# A nanobody against a PqqD family protein

A phenylalanine projects from a helix of the target, surrounded by leucines and close to the edge of a β-strand. This is the site on a PqqD family protein from Microbacterium sp. BH-3-3-3 where a 119-residue nanobody is modelled to bind.

Target sequence: MDMNSDHVLYKMAEIGWVRTGDVVYVTLPAQLRPFAVLQLSETGSAIWELVDGRRRISGIVAETARQWGIDEKDVADAVTSFADALVTQNVLGIRPE

Starting nanobody: QVQLQESGGGLVQSGGSLRLSCAASRNDVKFNDMGWYRQAPGNQRELVASILGRLVLIYVDSVKGRFTISRDIAENTVYLQMNSLNPEDTAVYYCKGVRRIRGRDYDYWGKGTQVTVSS

Structure prediction before any mutation:
């Protein structure tokens, strides 16, 4: 499924995560080998905190751009890449809304 | 046509640090993901760390907190900062780049750089 700005991101229910300082760590599903930890960058951690199962991708882009003082076009690429990576890892899901 | 070249390996004492670099031979070949793998004699090649796009980092548990992966998109280069090295980190370290083309992943590997950690 191709992502678009109207899709909603959500965290998969079985995924555990913690925040330590400005960095979010995510437990990858147990079936992955070898045992690995997913660590988000500071910007990725900020985007992660905006994924609430209600915001559209466009809303995440707008709020990230506002919080970091960055042009939305640059943020759109980063959010899309972030979402694609984490959906591929079965950490996030997407749905139309 | 694009080649990945690792550098920064060598001999270091236990507790020491090394910084590995891996540069692509062409800046016009974009990789979706980049990472580091290692292989000790008699073992299979294993993941060490990977960076997906720019914002998602993956570390195996044995290196978490000691190693840091990063990349410079403009220079088409990925780095691995290795701190608190121990003899179990001794291996040939390989750089990997992944290009995603029309929904298919294509893997590109460097030739490897030897890291040897003495006690």
């Amino acid at each position: 499924m191709d992502m678009n700005s109207d899709h909603v991101l959500y965290k998969m229910a079985e995924i555990g995560w913690v925040r330590t300082g400005d960095v979010v760590y995510v437990t990858l599903p147990a079936q992955l080998r070898p045992f690995a930890v997913l660590q988000l960058s500071e910007t990725g951690s900020a985007i992660w905190e905006l994924v609430d199962g209600r915001r559209r991708i466009s809303g995440i882009v707008a709020e990230t751009a506002r919080q970091w003082g960055i042009d939305e076009k640059d943020v759109a690429d980063a959010v899309t890449s972030f979402a694609d990576a984490l959906v591929t890892q079965n950490v996030l899901g997407i749905r139309p809304e | 046509q694009v080649q990945l070249q690792e550098s920064g390996g060598g001999l270091v004492q236990s507790g020491g640090s090394l910084r590995l670099s891996c540069a692509a031979s062409r800046n016009d070949v974009k990789f979706n993901d980049m990472g580091w793998y290692r292989q000790a004699p008699g073992n299979q090649r294993e993941l060490v760390a990977s960076i997906l796009g720019r914002l998602v980092l993956i570390y195996v548990d044995s290196v978490k907190g000691r190693f840091t992966i990063s990349r410079d998109i403009a220079e088409n280069t990925v780095y691995l900062q290795m701190n608190s090295l121990n003899p179990e980190d001794t291996a040939v370290y390989y750089c990997k780049g992944v290009r995603r083309i029309r929904g298919r992943d294509y893997d590109y590997w460097g030739k490897g750089t030897q890291v040897t950690v003495s006690s």

All structures and verdicts here come from computation, and no affinity has been measured. Residues are numbered sequentially along each chain rather than by an antibody scheme.

At the start, the binder's CDR2 runs alongside the target strand. Binder residues Leu55, Leu57, Tyr59 and Asp61 form backbone hydrogen bonds with target residues Ser41, Gln39, Val37 and Phe35, respectively. The binder's Val56 sits among the target's Leu38, Leu40, Phe82 and Leu86, while Arg100 in CDR3 forms a salt bridge with the target's Asp84.

Each variant is built on and compared with the template, meaning the best design so far. Every substitution is in the binder.

## CDR2, the target strand and the pocket beside it

Problem: True or false: Leu55Glu with Val56Thr weakens predicted binding.

Solution: True, it becomes weaker. In the template, Leu55 rests against the target's Gly44, Ala78 and Phe82, and Val56 occupies the hydrophobic pocket. The variant cannot be placed reliably. Adding polarity to these nonpolar contacts may be costly, but neither substitution can be blamed separately.

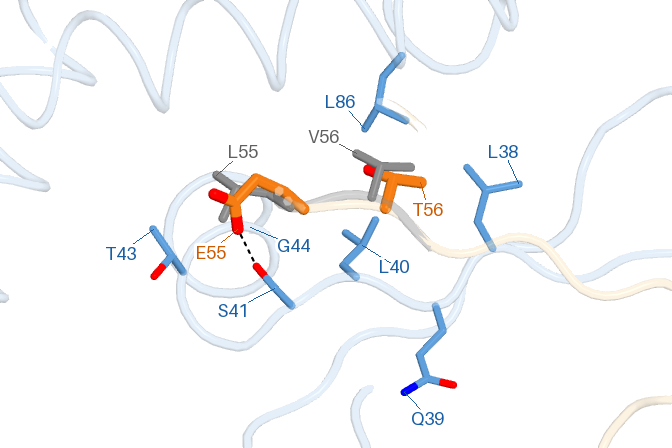
Leu55Glu and Val56Thr near target Leu38, Leu40, Ser41 and Gly44, with old side chains gray, new ones orange and target residues blue. Each close-up shows one of several predicted models, with close polar atoms joined by dashes; only those that persist from model to model count as bonds in the text.

Problem: Where does Val56Leu with Tyr59Leu stand relative to the template in predicted binding?

Solution: Behind it, again with no trustworthy model of the complex. Leucine keeps position 56 hydrophobic but changes its length and branching, while position 59 loses its ring beside the target's Val37. Either change could be responsible.

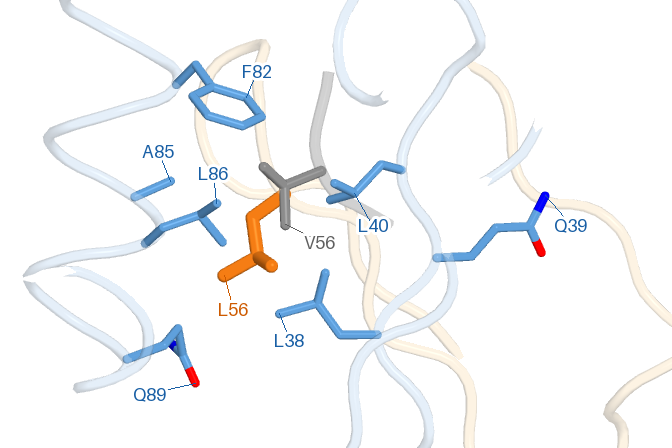
Val56Leu, overlaid on the template's pose, near target Leu38, Leu40, Phe82 and Leu86.

Problem: What outcome would you anticipate from Arg54Lys with Val56Asn?

Solution: A decline in predicted binding. Arg54 has no lasting contact with the target, and lysine keeps its charge. Asparagine brings a polar amide to the pocket position, making it the likelier culprit, though the paired changes and an uncertain binding mode leave this unproven.

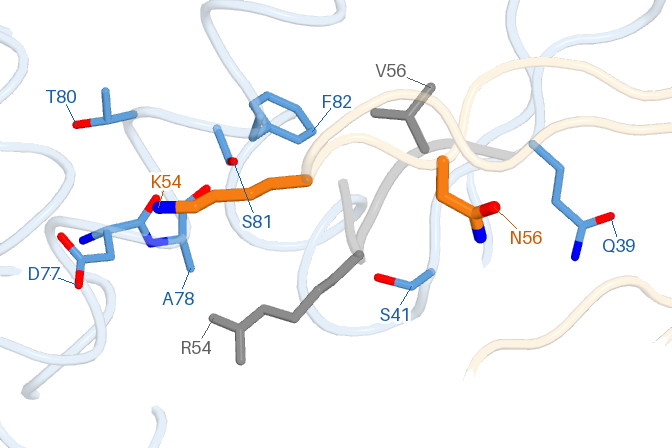
Arg54Lys and Val56Asn, overlaid on the template's pose, near target Ser41, Ala78, Ser81 and Phe82.

Problem: If the binder carries Leu55Asp, does predicted binding get stronger?

Solution: Yes, much stronger, and this variant becomes the template. Aspartate gives up leucine's contacts with the target's Ala78 and Phe82 but keeps Gly44 and the backbone bond to Ser41. It also nestles against Ser41 and adds a side-chain hydrogen bond to it. A short acceptor seems well suited to this spot where the target's loop meets a helix.

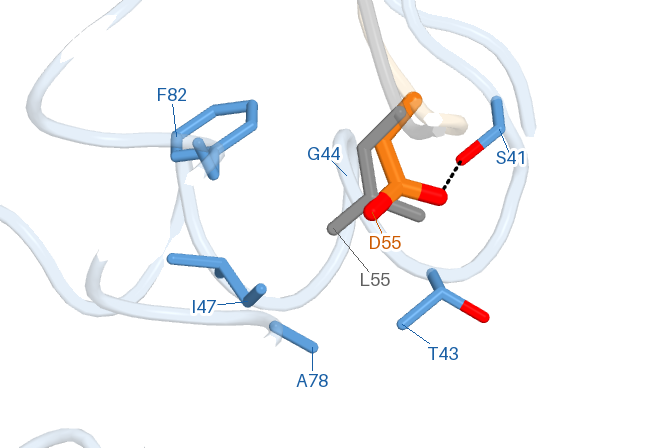
Leu55Asp near target Ser41, Gly44, Ala78 and Phe82.

Problem: Is it true that Leu57Gln leaves predicted binding unaffected?

Solution: No, it drops. Like leucine, glutamine lies against the target's Gln39 and bonds to its backbone. The binder's Tyr59, which touches Gln39 in the current template, loses that contact, perhaps loosening the fit along the strand.

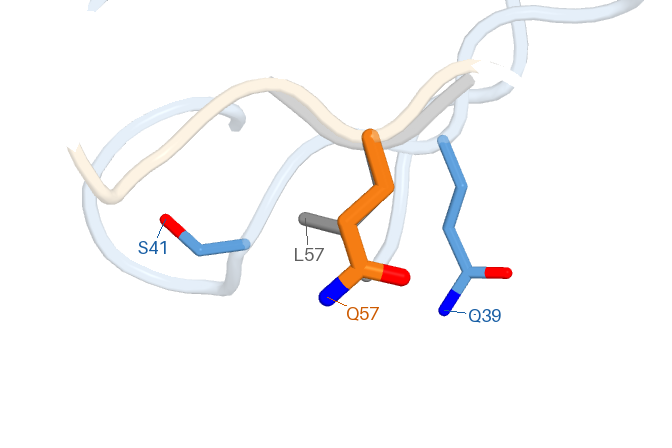
Leu57Gln beside target Gln39 and Ser41.

Problem: True or false: Val56Asp makes the nanobody a weaker binder in the model.

Solution: True. Aspartate retains the target's Leu40 and hydrogen-bonds to Ser41, but loses Leu38, Phe82 and Leu86. The binder's Asp55 loses its backbone bond to Ser41, and Leu57 and Tyr59 no longer rest on the target's Gln39. New contacts elsewhere, including a hydrogen bond from binder Asp105 to target Thr88, apparently cannot repay the lost hydrophobic packing.

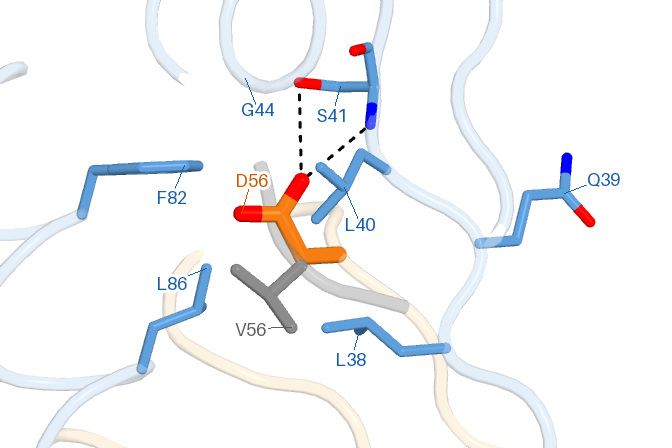
Val56Asp among target Leu38, Leu40, Ser41, Phe82 and Leu86.

Problem: Where does Val56Tyr with Tyr59Val stand against the template?

Solution: About level in predicted binding, so the template stays. Tyr56 keeps the target's Leu40 and Phe82, trades Leu38 and Leu86 for Ala85 and Ser41, and hydrogen-bonds to Ser41, while the binder's Asp55 loses its bonds to that serine. Val59 keeps the backbone bond to target Val37 but not the contact with Gln39. Gains and losses may roughly cancel.

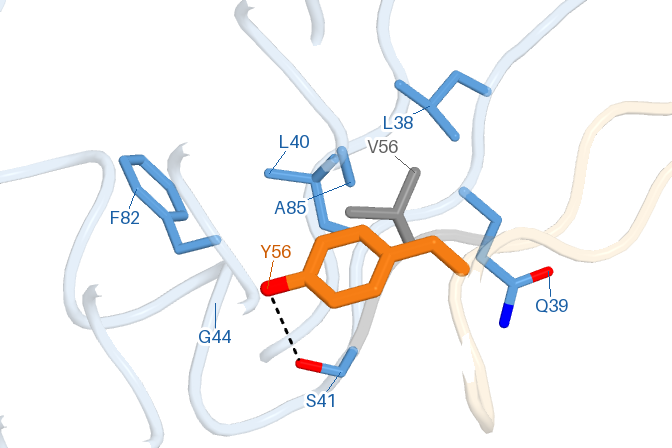
Val56Tyr near target Leu40, Ser41, Phe82 and Ala85.

Problem: What would you anticipate from Leu57Gln with Ile58Leu?

Solution: A predicted improvement, and both substitutions enter the template. Gln57 behaves as before, and Tyr59 again loses the target's Gln39. Where Ile58 touches the target's Leu38, Leu58 reaches Ala36 as well. Because Leu57Gln alone is unfavorable on the same template, the gain points to Ile58Leu, whose different branching may fit the strand better.

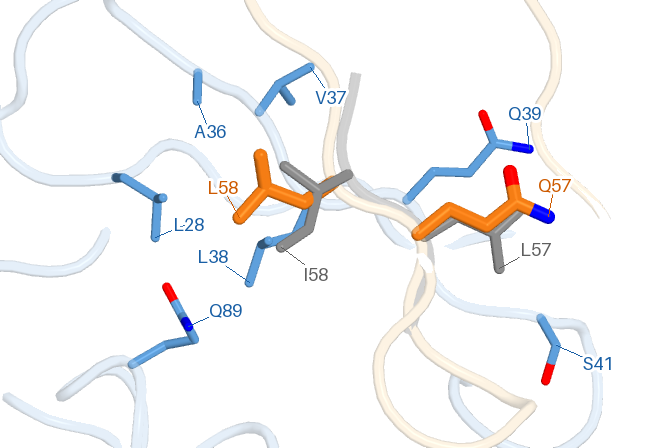
Leu57Gln and Ile58Leu along target Ala36, Val37, Leu38 and Gln39.

## CDR3, CDR1 and the target helix

Problem: If the binder carries Arg100Phe, is binding expected to strengthen?

Solution: No, it is expected to weaken greatly. Arginine pairs its positive charge with the target's Asp84, which a phenyl ring cannot do. The model finds no convincing arrangement for the variant, suggesting that this salt bridge helps hold the binder in place.

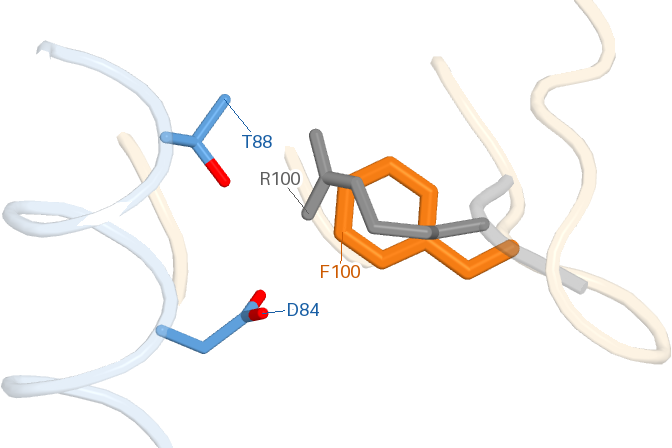
Arg100Phe, overlaid on the template's pose, near target Asp84 and Thr88.

Problem: Is it true that Gly103Trp leaves predicted binding unaffected?

Solution: No, it falls sharply. Neither residue touches the target consistently, so the contacts do not explain the result. Glycine permits backbone angles that tryptophan disfavors, and CDR3 may need that freedom.

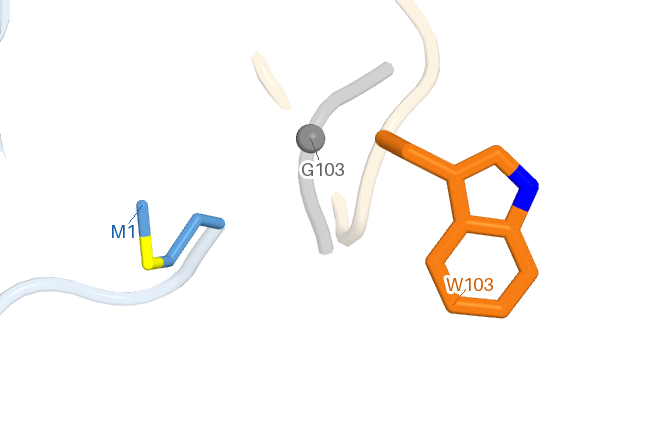
Gly103Trp shown with target Met1.

Problem: True or false: Asp33Glu weakens predicted binding.

Solution: False; it hardly shifts, and the template stays. Asp33 in CDR1 has no regular partner on the target, and the longer glutamate only grazes the target's Thr88 and Gln89. The binder's Leu58 also loses target Ala36, with little net effect.

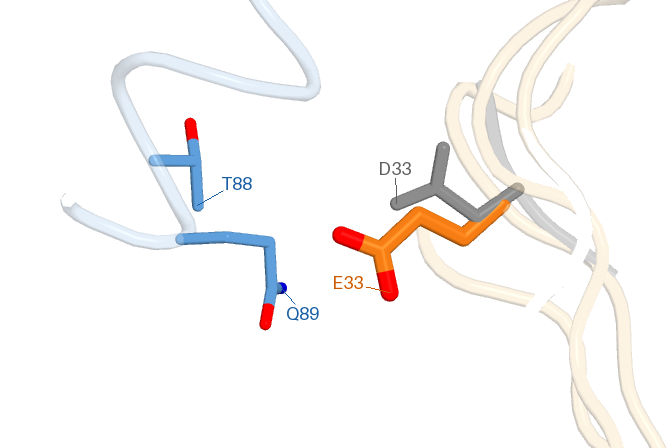
Asp33Glu near target Thr88 and Gln89.

Problem: Where does Arg100Tyr stand relative to the template?

Solution: Far behind in predicted binding, with no dependable placement on the target. Tyrosine's hydroxyl could in principle donate a hydrogen bond to the target's Asp84, but it seems a poor replacement for arginine's charge and flexible reach.

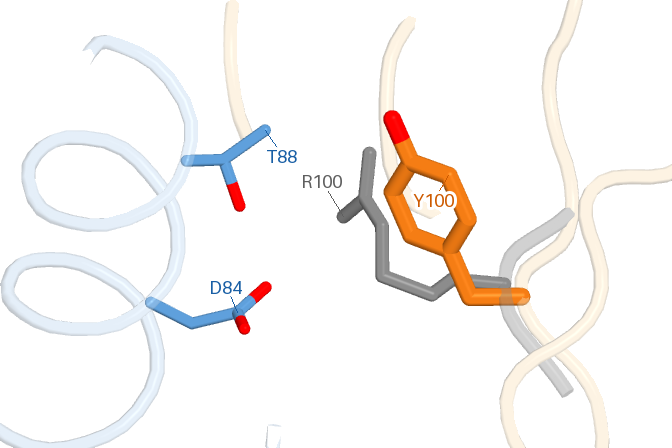
Arg100Tyr, overlaid on the template's pose, near target Asp84 and Thr88.

## Along the strand and into the pocket

Problem: What would you anticipate from Tyr59Val on its own?

Solution: A decline in predicted binding. The backbone bond to the target's Val37 survives, while the binder's Leu58 loses target Ala36. Asp33Glu loses that contact too without a penalty, so the explanation is incomplete. The earlier, neutral pairing with Val56Tyr has a different template and need not match this result.

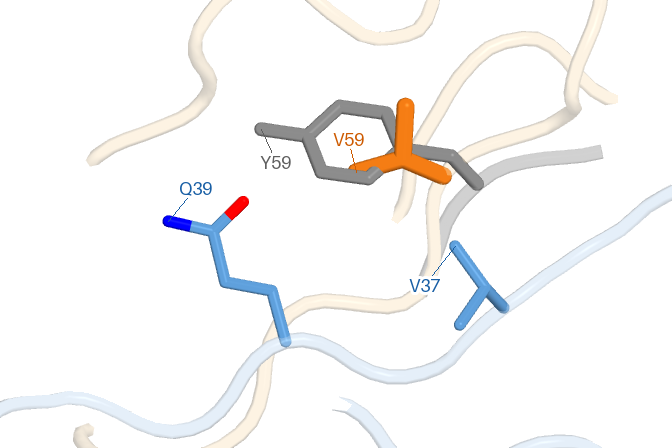
Tyr59Val beside target Val37 and Gln39.

Problem: If the binder carries Leu58Gln, does predicted binding get stronger?

Solution: No, it stays about the same, and Leu58 is retained. Glutamine keeps the target's Leu38 and exchanges Ala36 for Phe35. The binder's Tyr59 and Asp61 lose their backbone bonds to the target, but its Asn32 gains a hydrogen bond to target Asp84, and its Arg54 meets Ala78 and Ser81. Contacts gained on the helix may offset those lost along the strand.

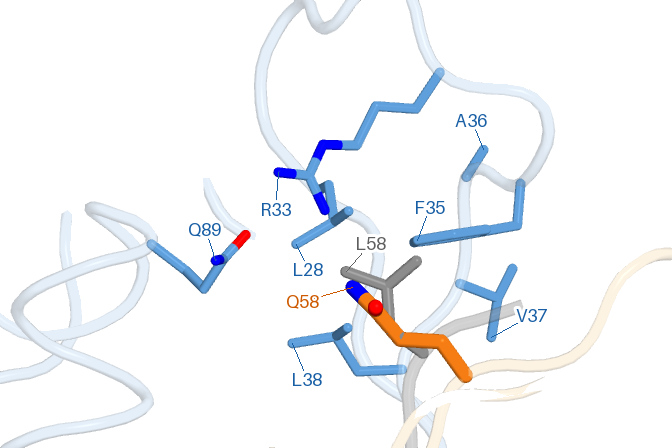
Leu58Gln near target Phe35, Ala36 and Leu38.

Problem: Is it true that Val56Gly leaves predicted binding unaffected?

Solution: No, it drops steeply. Without a side chain, position 56 merely brushes the target from Leu38 to Ser41 and loses Phe82 and Leu86. The binder's Asp55 now touches Phe82 but loses its side-chain bond to Ser41. New hydrogen bonds to that serine from the backbone of Arg54 and Asp55 seem unable to compensate for the vacated pocket.

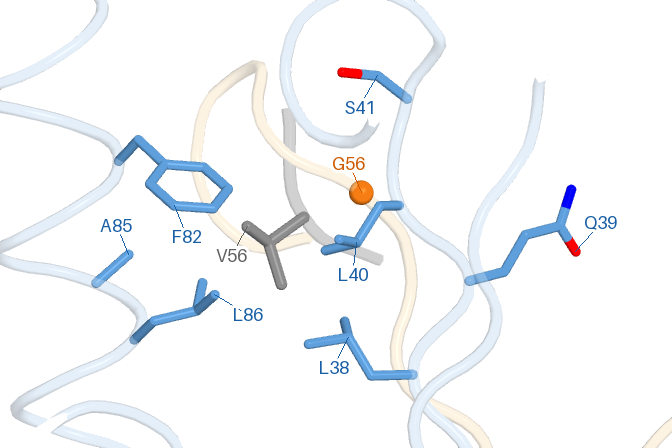
Val56Gly among target Leu38, Leu40, Phe82 and Leu86.

Problem: True or false: Lys30Ile with Val56Ile weakens predicted binding.

Solution: True. Position 30 in CDR1 makes no sustained target contact before or after, and Ile56 touches the same pocket residues as valine. The contacts offer no explanation. The extra carbon might crowd the pocket, or Ile30 might disturb CDR1, and this variant cannot separate the two.

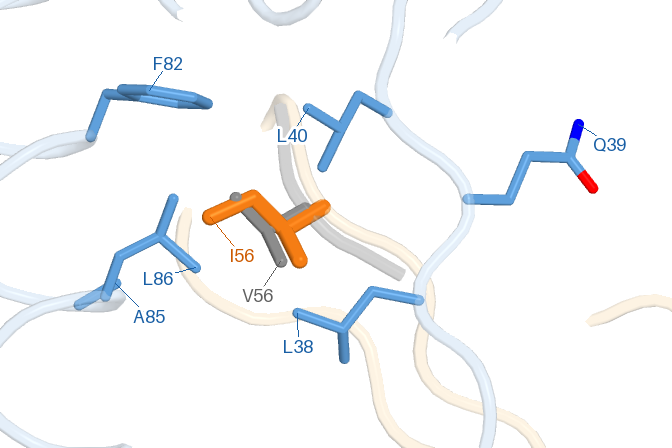
Val56Ile among target Leu38, Leu40, Phe82 and Leu86.

## CDR3 beside Asp84 and Thr88

Problem: Where does Arg100Leu stand relative to the template?

Solution: Far behind in predicted binding, and the complex cannot be modelled with confidence. Leucine offers the target's Asp84 no polar partner. Since an aliphatic side chain fares as poorly as the aromatic ones, the shared loss of charge is a likelier cause than ring bulk.

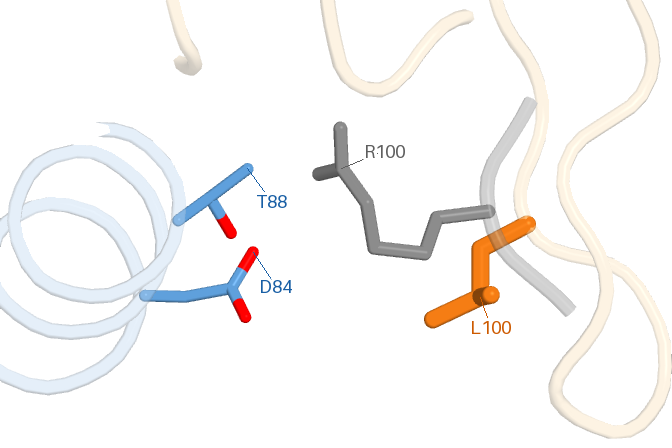
Arg100Leu, overlaid on the template's pose, near target Asp84 and Thr88.

Problem: What outcome would you anticipate from Asp105Glu?

Solution: A predicted improvement, and the substitution joins the template. Asp105 has no persistent target contact, while glutamate just reaches the target's Thr88. The binder's Arg100 now leans on Thr88 too, and its Asn32 hydrogen-bonds to target Asp84, although Leu58 loses Ala36. The benefit may come from better seating against the helix more than from glutamate's own light touch.

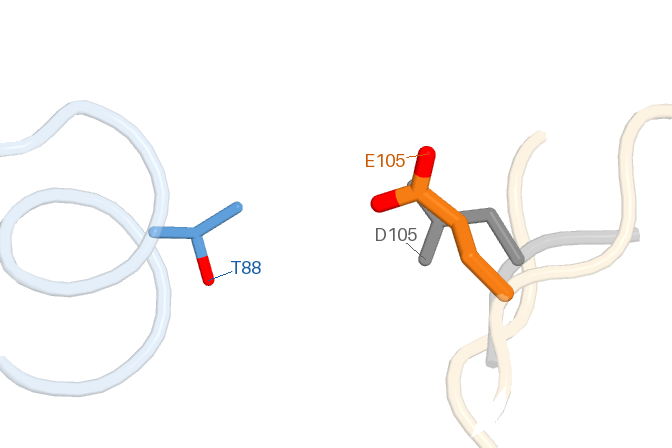
Asp105Glu near target Thr88.

## The whole interface

The best design carries Leu55Asp, Leu57Gln, Ile58Leu and Asp105Glu. Its interface is modelled with confidence, and it is predicted to bind far better than the starting nanobody.

Final nanobody: QVQLQESGGGLVQSGGSLRLSCAASRNDVKFNDMGWYRQAPGNQRELVASILGRDVQLYVDSVKGRFTISRDIAENTVYLQMNSLNPEDTAVYYCKGVRRIRGREYDYWGKGTQVTVSS

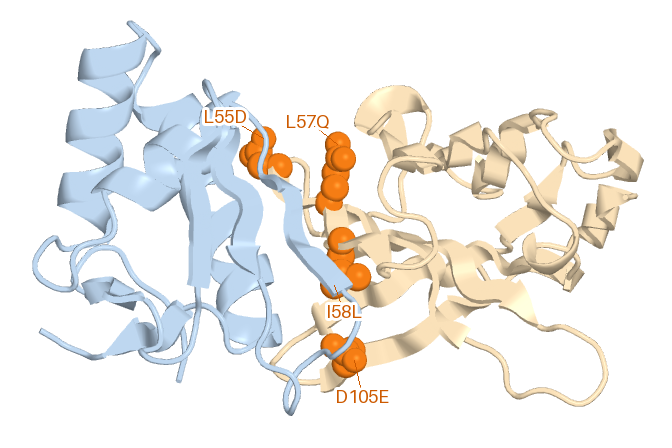
The final complex, with the target pale blue, the binder pale orange and the side chains that differ from the start as orange spheres.

The predictions favor a binder that pairs its backbone with the target's Phe35, Val37, Gln39 and Ser41, fills the neighboring pocket and holds the helix at Asp84. At binder position 55 they favor aspartate, a short acceptor for Ser41. At 56 they favor valine, a compact hydrophobic fit among Leu38, Leu40, Phe82 and Leu86; only tyrosine, in a double variant, keeps pace. At 100 they favor arginine's positive charge opposite Asp84, with glutamate at 105 near Thr88.

Along the strand, position 58 does well with leucine and tolerates glutamine, while tyrosine is preferred to valine at 59. Gln57 is carried along without evidence of a benefit of its own. The predictions argue against emptying the pocket or putting an acid in it, replacing Arg100 with a hydrophobic or aromatic residue, and placing tryptophan at 103, even though that position makes no regular contact with the target.